# Reading a minibinder's interface with a histidine phosphatase

The starting design is a 64-residue helical minibinder that meets its target through its first helix, the loop after it, its third helix and its C-terminal tail. The target is a histidine phosphatase family protein from Gammaproteobacteria.

Target sequence: MDCLGRRSVLKQLYFVRHGQTEWNAIRRMQGHQNSDLSDLGKQQADVNGKLLSDFNIQTLYVSPLGRTRQTAEIINNHLNLTPFFDERIKEWDCGDWSGHHYDDVTSNWAEEWQALMSDRFNYRGPNCENFPDMRGRVIPFLEELQVQDEQNITIISHGMIGRVMMSYLLEFDEQQSVSFQQPNDVVFRVTLDEDAKELCHFIGGDGPYPGAT

Starting binder sequence: MDEVRRLLRQMERFGFPDREEIRRLRRWARMLEEGSLSPEERRELRRDLREARIAFDGYAMFHQ

Computed backbone of the complex, before any changes:
Amino acid sequence: MDCLGRRSVLKQLYFVRHGQTEWNAIRRMQGHQNSDLSDLGKQQADVNGKLLSDFNIQTLYVSPLGRTRQTAEIINNHLNLTPFFDERIKEWDCGDWSGHHYDDVTSNWAEEWQALMSDRFNYRGPNCENFPDMRGRVIPFLEELQVQDEQNITIISHGMIGRVMMSYLLEFDEQQSVSFQQPNDVVFRVTLDEDAKELCHFIGGDGPYPGAT
Amino acid sequence: MDEVRRLLRQMERFGFPDREEIRRLRRWARMLEEGSLSPEERRELRRDLREARIAFDGYAMFHQ
Repeated sequence: MDCLGRRSVLKQLYFVRHGQTEWNAIRRMQGHQNSDLSDLGKQQADVNGKLLSDFNIQTLYVSPLGRTRQTAEIINNHLNLTPFFDERIKEWDCGDWSGHHYDDVTSNWAEEWQALMSDRFNYRGPNCENFPDMRGRVIPFLEELQVQDEQNITIISHGMIGRVMMSYLLEFDEQQSVSFQQPNDVVFRVTLDEDAKELCHFIGGDGPYPGAT
Repeated sequence: MDEVRRLLRQMERFGFPDREEIRRLRRWARMLEEGSLSPEERRELRRDLREARIAFDGYAMFHQ
């Protein structure tokens, strides 16, 4: 505790999603494939970079996929850090569905789609990861991160894998994990204290607002 | 009302494509602003909201 009886903040983790991509805009699944940021996506990244410049960010972790690299370049115009790329925080591997339009998946894989909707946490689509698979690769990353000295950390990743990481840190159950959503223009901050965990968010650079969106 | 408006905001931010689903939820939001719902209307709202949530959450898994 400090001299005012307040506890020290141990970690502030800023979970940032890549900006909107061209395939987001036309509803095509990306997974480990990639498309460029749209013009809106570049604007979202710049707004988020400006926001983050207010928080004394010490370390920048980035998924190595193209869309997160593009987002990180724009954000890093505001932070001027050397990014660490980590394969473990790549997006959900959506296997055979990668590159397909939403309508193609729901019609051509109707049975597999229904199975996924019946068990969003455990079902593995064709050659896809499930939530436990993703947890298996991100938990070691998060454990390594938590033993570092740096307190203010930005993680630039993706909609699914970001939720998996935050769900682990916040101890969400299966239902909470599959219901947690991150739009491209939302930054989540997870505060980890010895006795408490806190979630807040920023929308379009405004905030903080308590909880999830 | 809070869940209906929350889901509509999520649908907007993710570009959810089913315009009929969005219109149906918007009609519920207007009805809730204008007064109380009958028991049958509340039951129907809960059903429609559950269906819409499932549809959106599935779509959001594709939004990567």

The binder's first helix rests near target P183, its third helix lies against a largely hydrophobic surface, and its tail reaches target R17, H18 and R67. All structures and binding changes here are computed predictions, not measurements.

## 1. R13F + F62L

Does R13F + F62L make the modelled complex less stable? Yes, predicted stability falls, so the starting design stays.

Binder F13 still leans on target P183, but it cannot replace arginine's salt bridge to D185. In the binder's third helix, L62 trades phenylalanine's contact with target V105 for W92 and W97. Either the lost charge pair or the lost aromatic ring could be responsible.

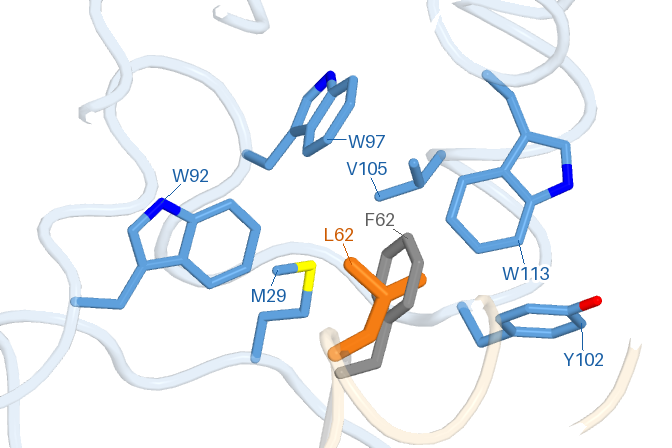
Binder F62L, with the old side chain in gray and the new in orange, beside target M29, W92, W97, Y102, V105 and W113 in blue. Here and below, any dashes link polar atoms that lie close in one sampled model; only those that persist from model to model count as bonds in the text.

## 2. F14L + F62Y

Would F14L + F62Y hurt the binder's predicted grip? Yes, badly, and the pair is dropped.

Binder F14 normally lies across target Q181, Q182 and P183, while binder F62 nestles among target M29, Y102, V105 and W113. One substitution removes a ring and the other adds a polar hydroxyl. The mutant cannot be placed reliably on the target, so the structural cause is uncertain.

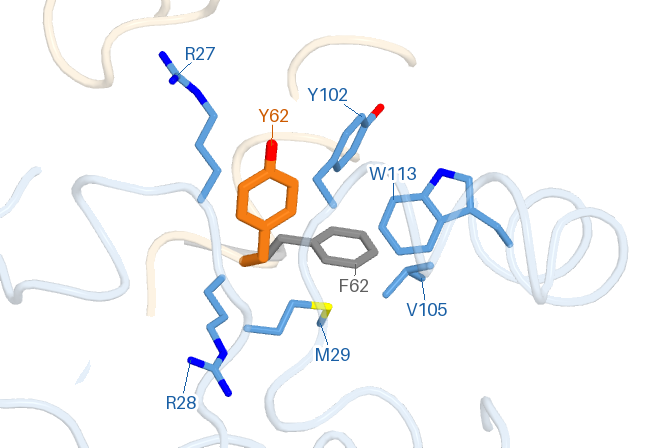
Binder F62Y with target R27, R28, M29, Y102, V105 and W113.

## 3. F56A

Is predicted binding stronger or weaker with F56A? Weaker, so phenylalanine stays.

In the binder's third helix, F56 rests against target Q181, which alanine hardly reaches. Contacts shift elsewhere too: binder Q10 and A60 pick up target Q181, while binder Y59 leaves target R27. Removing so much bulk may change how the helix sits.

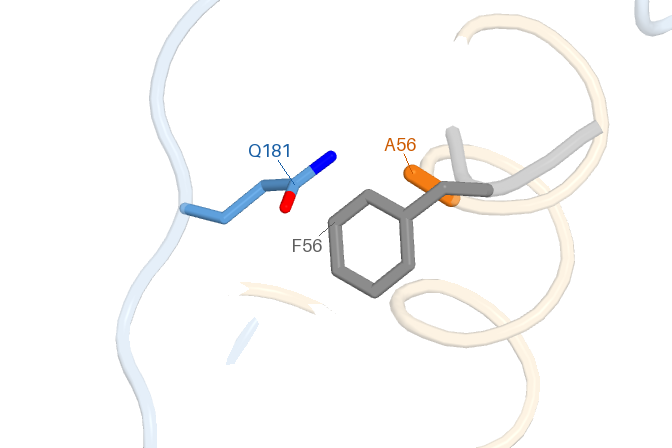
Binder F56A beside target Q181.

## 4. R19E + Q64N

Is it fair to expect a better binder from R19E + Q64N? Yes, predicted binding improves, and this becomes the best design so far.

Binder position 19, in the second helix, has no lasting target contact before or after. At the binder's tip, N64 keeps glutamine's hydrogen bonds to target H18, R67, Q30 and G31, and still touches E91, though no longer M29. The shorter amide may fit more comfortably, or the charge reversal may help indirectly. This mutant cannot separate the two.

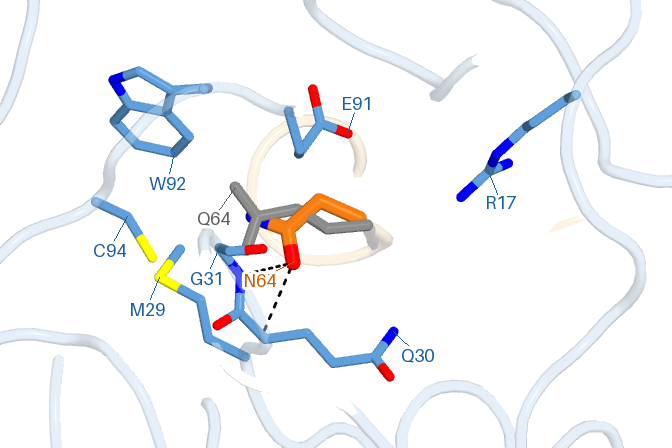
Binder Q64N with target residues including M29, Q30, G31 and E91.

## 5. R13K + Y59A

Does R13K + Y59A destabilize the predicted association? Yes, it is modelled as less stable than with the best design so far, and neither substitution is kept.

Binder K13 preserves both the contact with target P183 and the salt bridge to D185. In the binder's third helix, A59 only grazes target R27 and Y102, where tyrosine lies snugly. The missing ring is a plausible cause, though lysine may contribute.

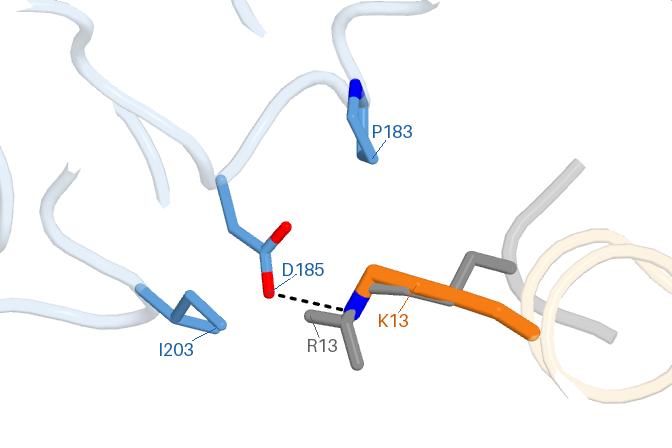
Binder R13K with target P183, D185 and I203.

## 6. N64E

Would N64E loosen the modelled hold on the target? Yes, it is expected to weaken binding, so N64 remains.

Binder E64 keeps the backbone hydrogen bond to target H18, but leaves R67, Q30 and G31 for G159, M160 and a salt bridge with R163. It also brings a negative charge close to target E91. The new salt bridge apparently cannot offset that repulsion and the lost hydrogen bonds.

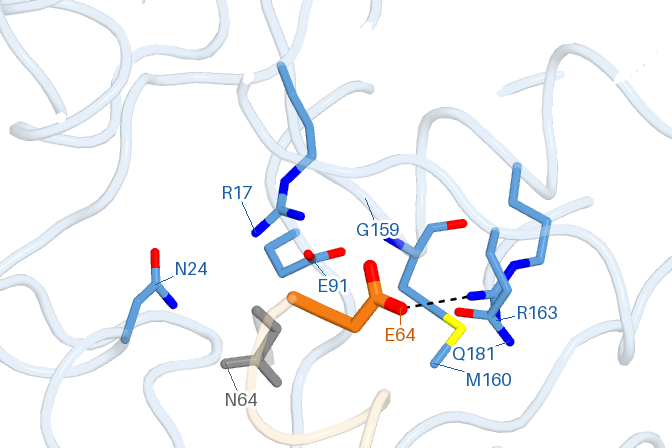
Binder N64E with target residues including E91, G159, M160 and R163.

## 7. R53N

Which word fits the predicted binding of R53N, stronger or weaker? Stronger, and it joins R19E + Q64N in the best design so far.

Neither side chain at this third-helix position touches the target consistently, so direct contacts do not explain the gain. Elsewhere, binder Q10 gains a hydrogen bond to target T213, and binder I54 and A60 settle against target M117 and Q181, respectively. Binder F62 leaves target W113. The benefit may come from a subtle repositioning.

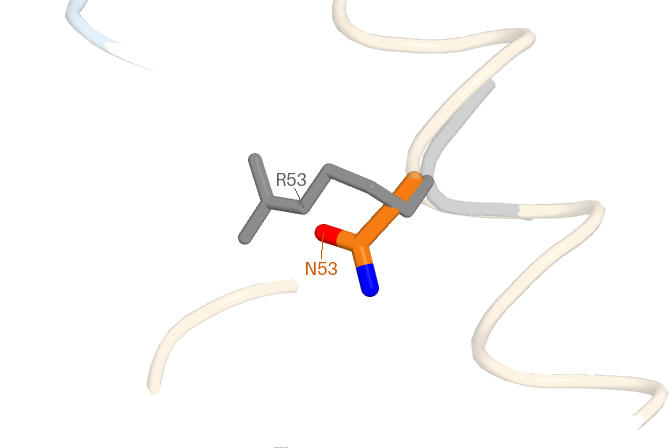
Binder R53N, with no target residue close enough to draw.

## 8. M61L + H63Y

Should we expect M61L + H63Y to beat the best design so far? No, predicted binding is far worse, and both are discarded.

Binder M61, in the third helix, fits among target W92, L116, R120 and M160, and branched leucine loses W92. In the binder's tail, Y63 touches target R17 and N24 but lacks histidine's hydrogen bonding to R17. Both losses could matter.

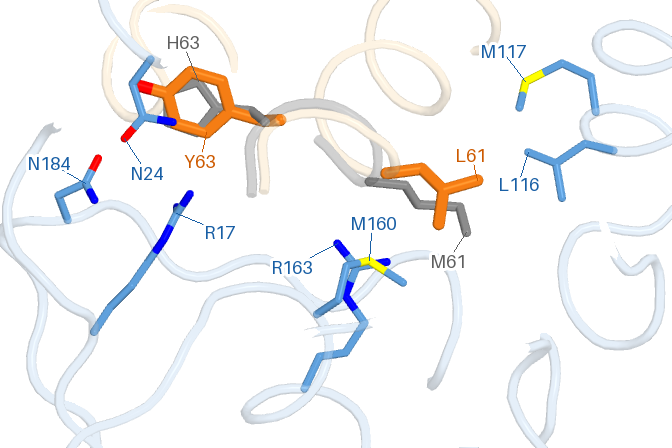
Binder M61L + H63Y with target residues including R17, N24, L116 and M160.

## 9. Q10T + M61F

Is the computed complex less stable with Q10T + M61F? Yes, much less, so the pair is set aside.

In the binder's first helix, T10 loses glutamine's hydrogen bond to target T213. Binder F61 keeps most of methionine's neighbors but exchanges target W92 for F131. A rigid ring may suit this pocket less than a flexible chain, although the threonine could share the blame.

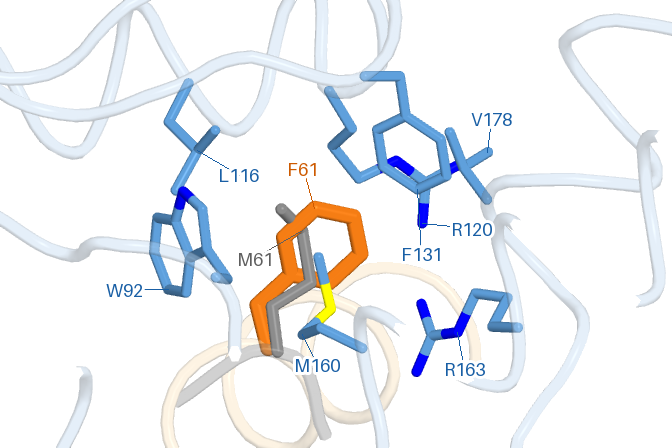
Binder M61F with target residues including W92, L116, R120, F131 and M160.

## 10. M61L + F62M

Would M61L + F62M cost the binder any predicted grip? Yes, a great deal, and neither carries forward.

Binder L61 loses target W92 and L116 while gaining W113. Binder F62 by now spreads across target R27, R28, M29, H101 and Y102. Methionine there keeps M29 and Y102 but swaps the rest for V105 and W113. Both replacements are hydrophobic, which suggests that shape matters in at least one position.

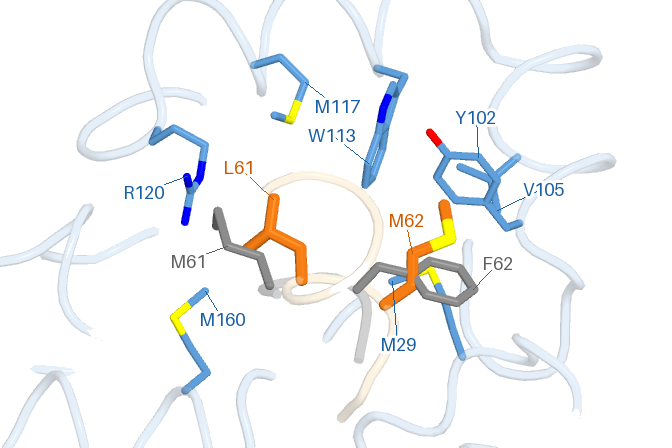
Binder M61L + F62M with target residues including M29, Y102, W113, R120 and M160.

## 11. F14Q + G58L

Does F14Q + G58L come out stronger or weaker? Far weaker in predicted binding, so the design is unchanged.

In the binder's first helix, polar Q14 retains target P183 but loses phenylalanine's contact with Q181. In the third helix, binder G58 only brushes target W113 and M117, whereas leucine presses against L116, M117 and R120. That added bulk may crowd the interface, or simply fail to make up for the lost ring.

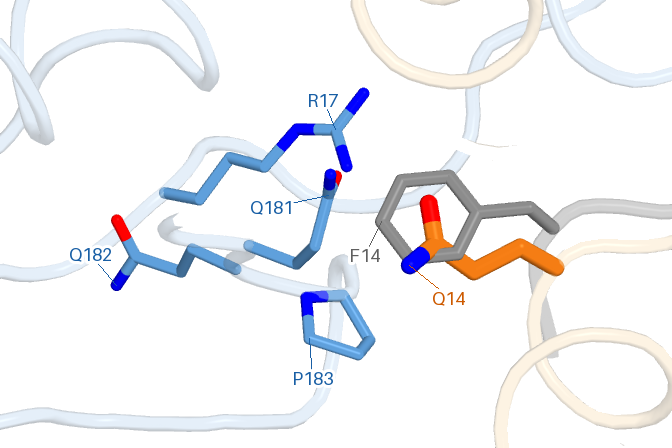
Binder F14Q with target R17, Q181, Q182 and P183.

## 12. R6I + H63E

Would you agree that R6I + H63E should bind better? The prediction disagrees: binding is far worse, and the pair is rejected.

Binder R6, in the first helix, just skims target T213, and isoleucine has no lasting contact. Binder E63 keeps histidine's backbone hydrogen bond to target R17, and forms a salt bridge with R17 and a hydrogen bond with N24. These contacts look favorable and do not explain the drop.

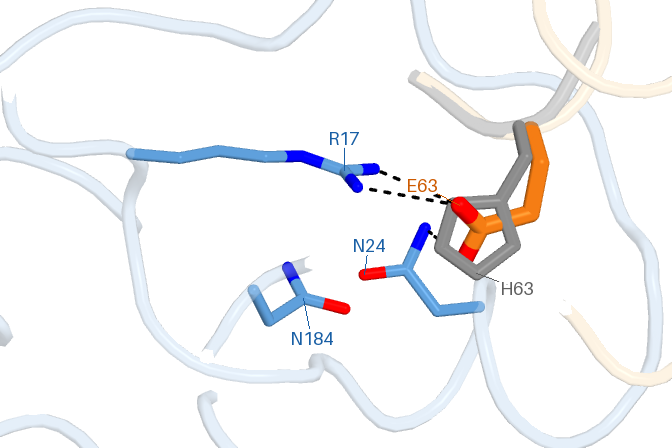
Binder H63E with target R17, N24 and N184.

## 13. H63Y

Does H63Y alone make the modelled association less stable? Yes, predicted stability declines, so histidine stays.

Binder Y63 keeps the backbone hydrogen bond to target R17 and gains one to N184, but its side chain now merely rests against R17. With glutamate also present in a losing mutant, histidine's compact, polar ring may be the better fit. The loss is smaller than with M61L + H63Y, suggesting that M61L adds a cost in that pair.

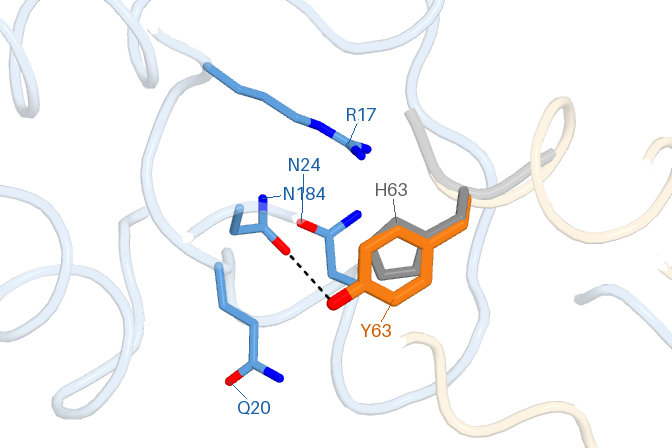
Binder H63Y with target R17, Q20, N24 and N184.

## 14. F56M

Would F56M weaken the predicted grip? No, binding is expected to hold about steady, and without a gain F56 is retained.

Binder M56 scarcely touches target Q181, much like alanine earlier, so losing that contact does not by itself explain alanine's penalty. A sizable hydrophobic side chain may be what counts, although the two mutants come from different backgrounds.

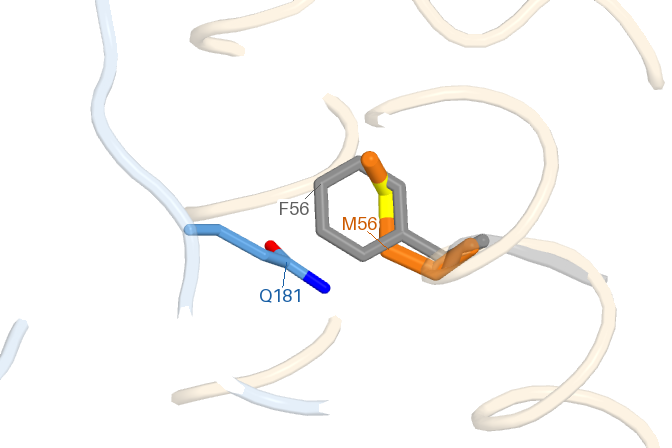
Binder F56M beside target Q181.

## 15. N64Y

Stronger or weaker: what is predicted for N64Y? Much weaker binding, so asparagine is kept.

Binder Y64 gives up the hydrogen bonds to target H18, R67, Q30 and G31. It lies against target G159, M160 and R163 instead, hydrogen bonding to R163 and Q181. Glutamate makes a similar move, so leaving the original polar site is a plausible common cause.

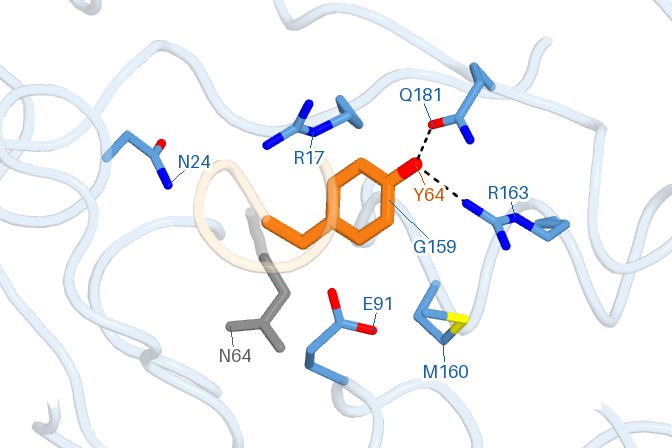
Binder N64Y with target residues including E91, G159, M160, R163 and Q181.

## What this target wants from a binder

The best design overall carries R19E + R53N + Q64N. It is predicted to bind far better than the start, with a confidently modelled interface.

Final binder sequence: MDEVRRLLRQMERFGFPDEEEIRRLRRWARMLEEGSLSPEERRELRRDLREANIAFDGYAMFHN

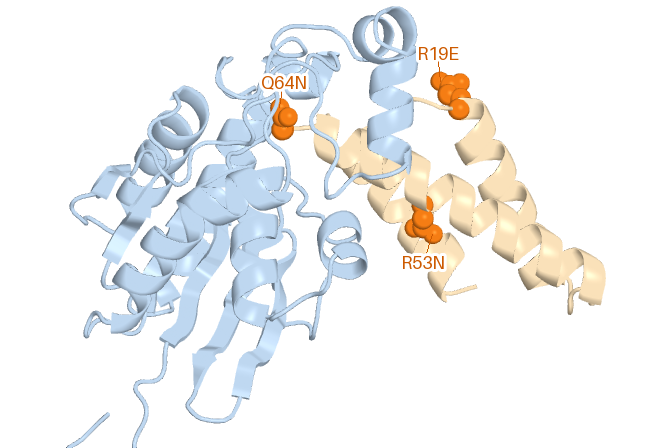
The final complex, with the target in pale blue, the binder in pale orange and the side chains of R19E + R53N + Q64N as orange spheres.

The predictions favor a compact, polar tail: histidine at binder position 63 against target R17 and N24, and a neutral amide at binder position 64 that hydrogen bonds to the backbone of target Q30 and G31. They disfavor tyrosine at either position and glutamate at 64, and possibly at 63.

For hydrophobic packing, they favor keeping flexible M61 in the pocket lined by target W92, L116 and M160. They also favor the binder's aromatic rings: F62 by target M29 and Y102, Y59 by target R27 and Y102, and F14 by target Q181 and P183. These preferences come from paired substitutions, so each is tentative. Binder position 56 accepts phenylalanine or methionine, while alanine fares worse.

Around this core, the favored design keeps salt bridges from binder R13 to target D185 and from binder D57, never varied, to target R120. Away from direct contact it carries N53, which helps predicted binding on its own, and E19, whose separate effect is unknown. Above all, the predictions argue against trading the tail's established hydrogen bonds for new contacts, however attractive those look.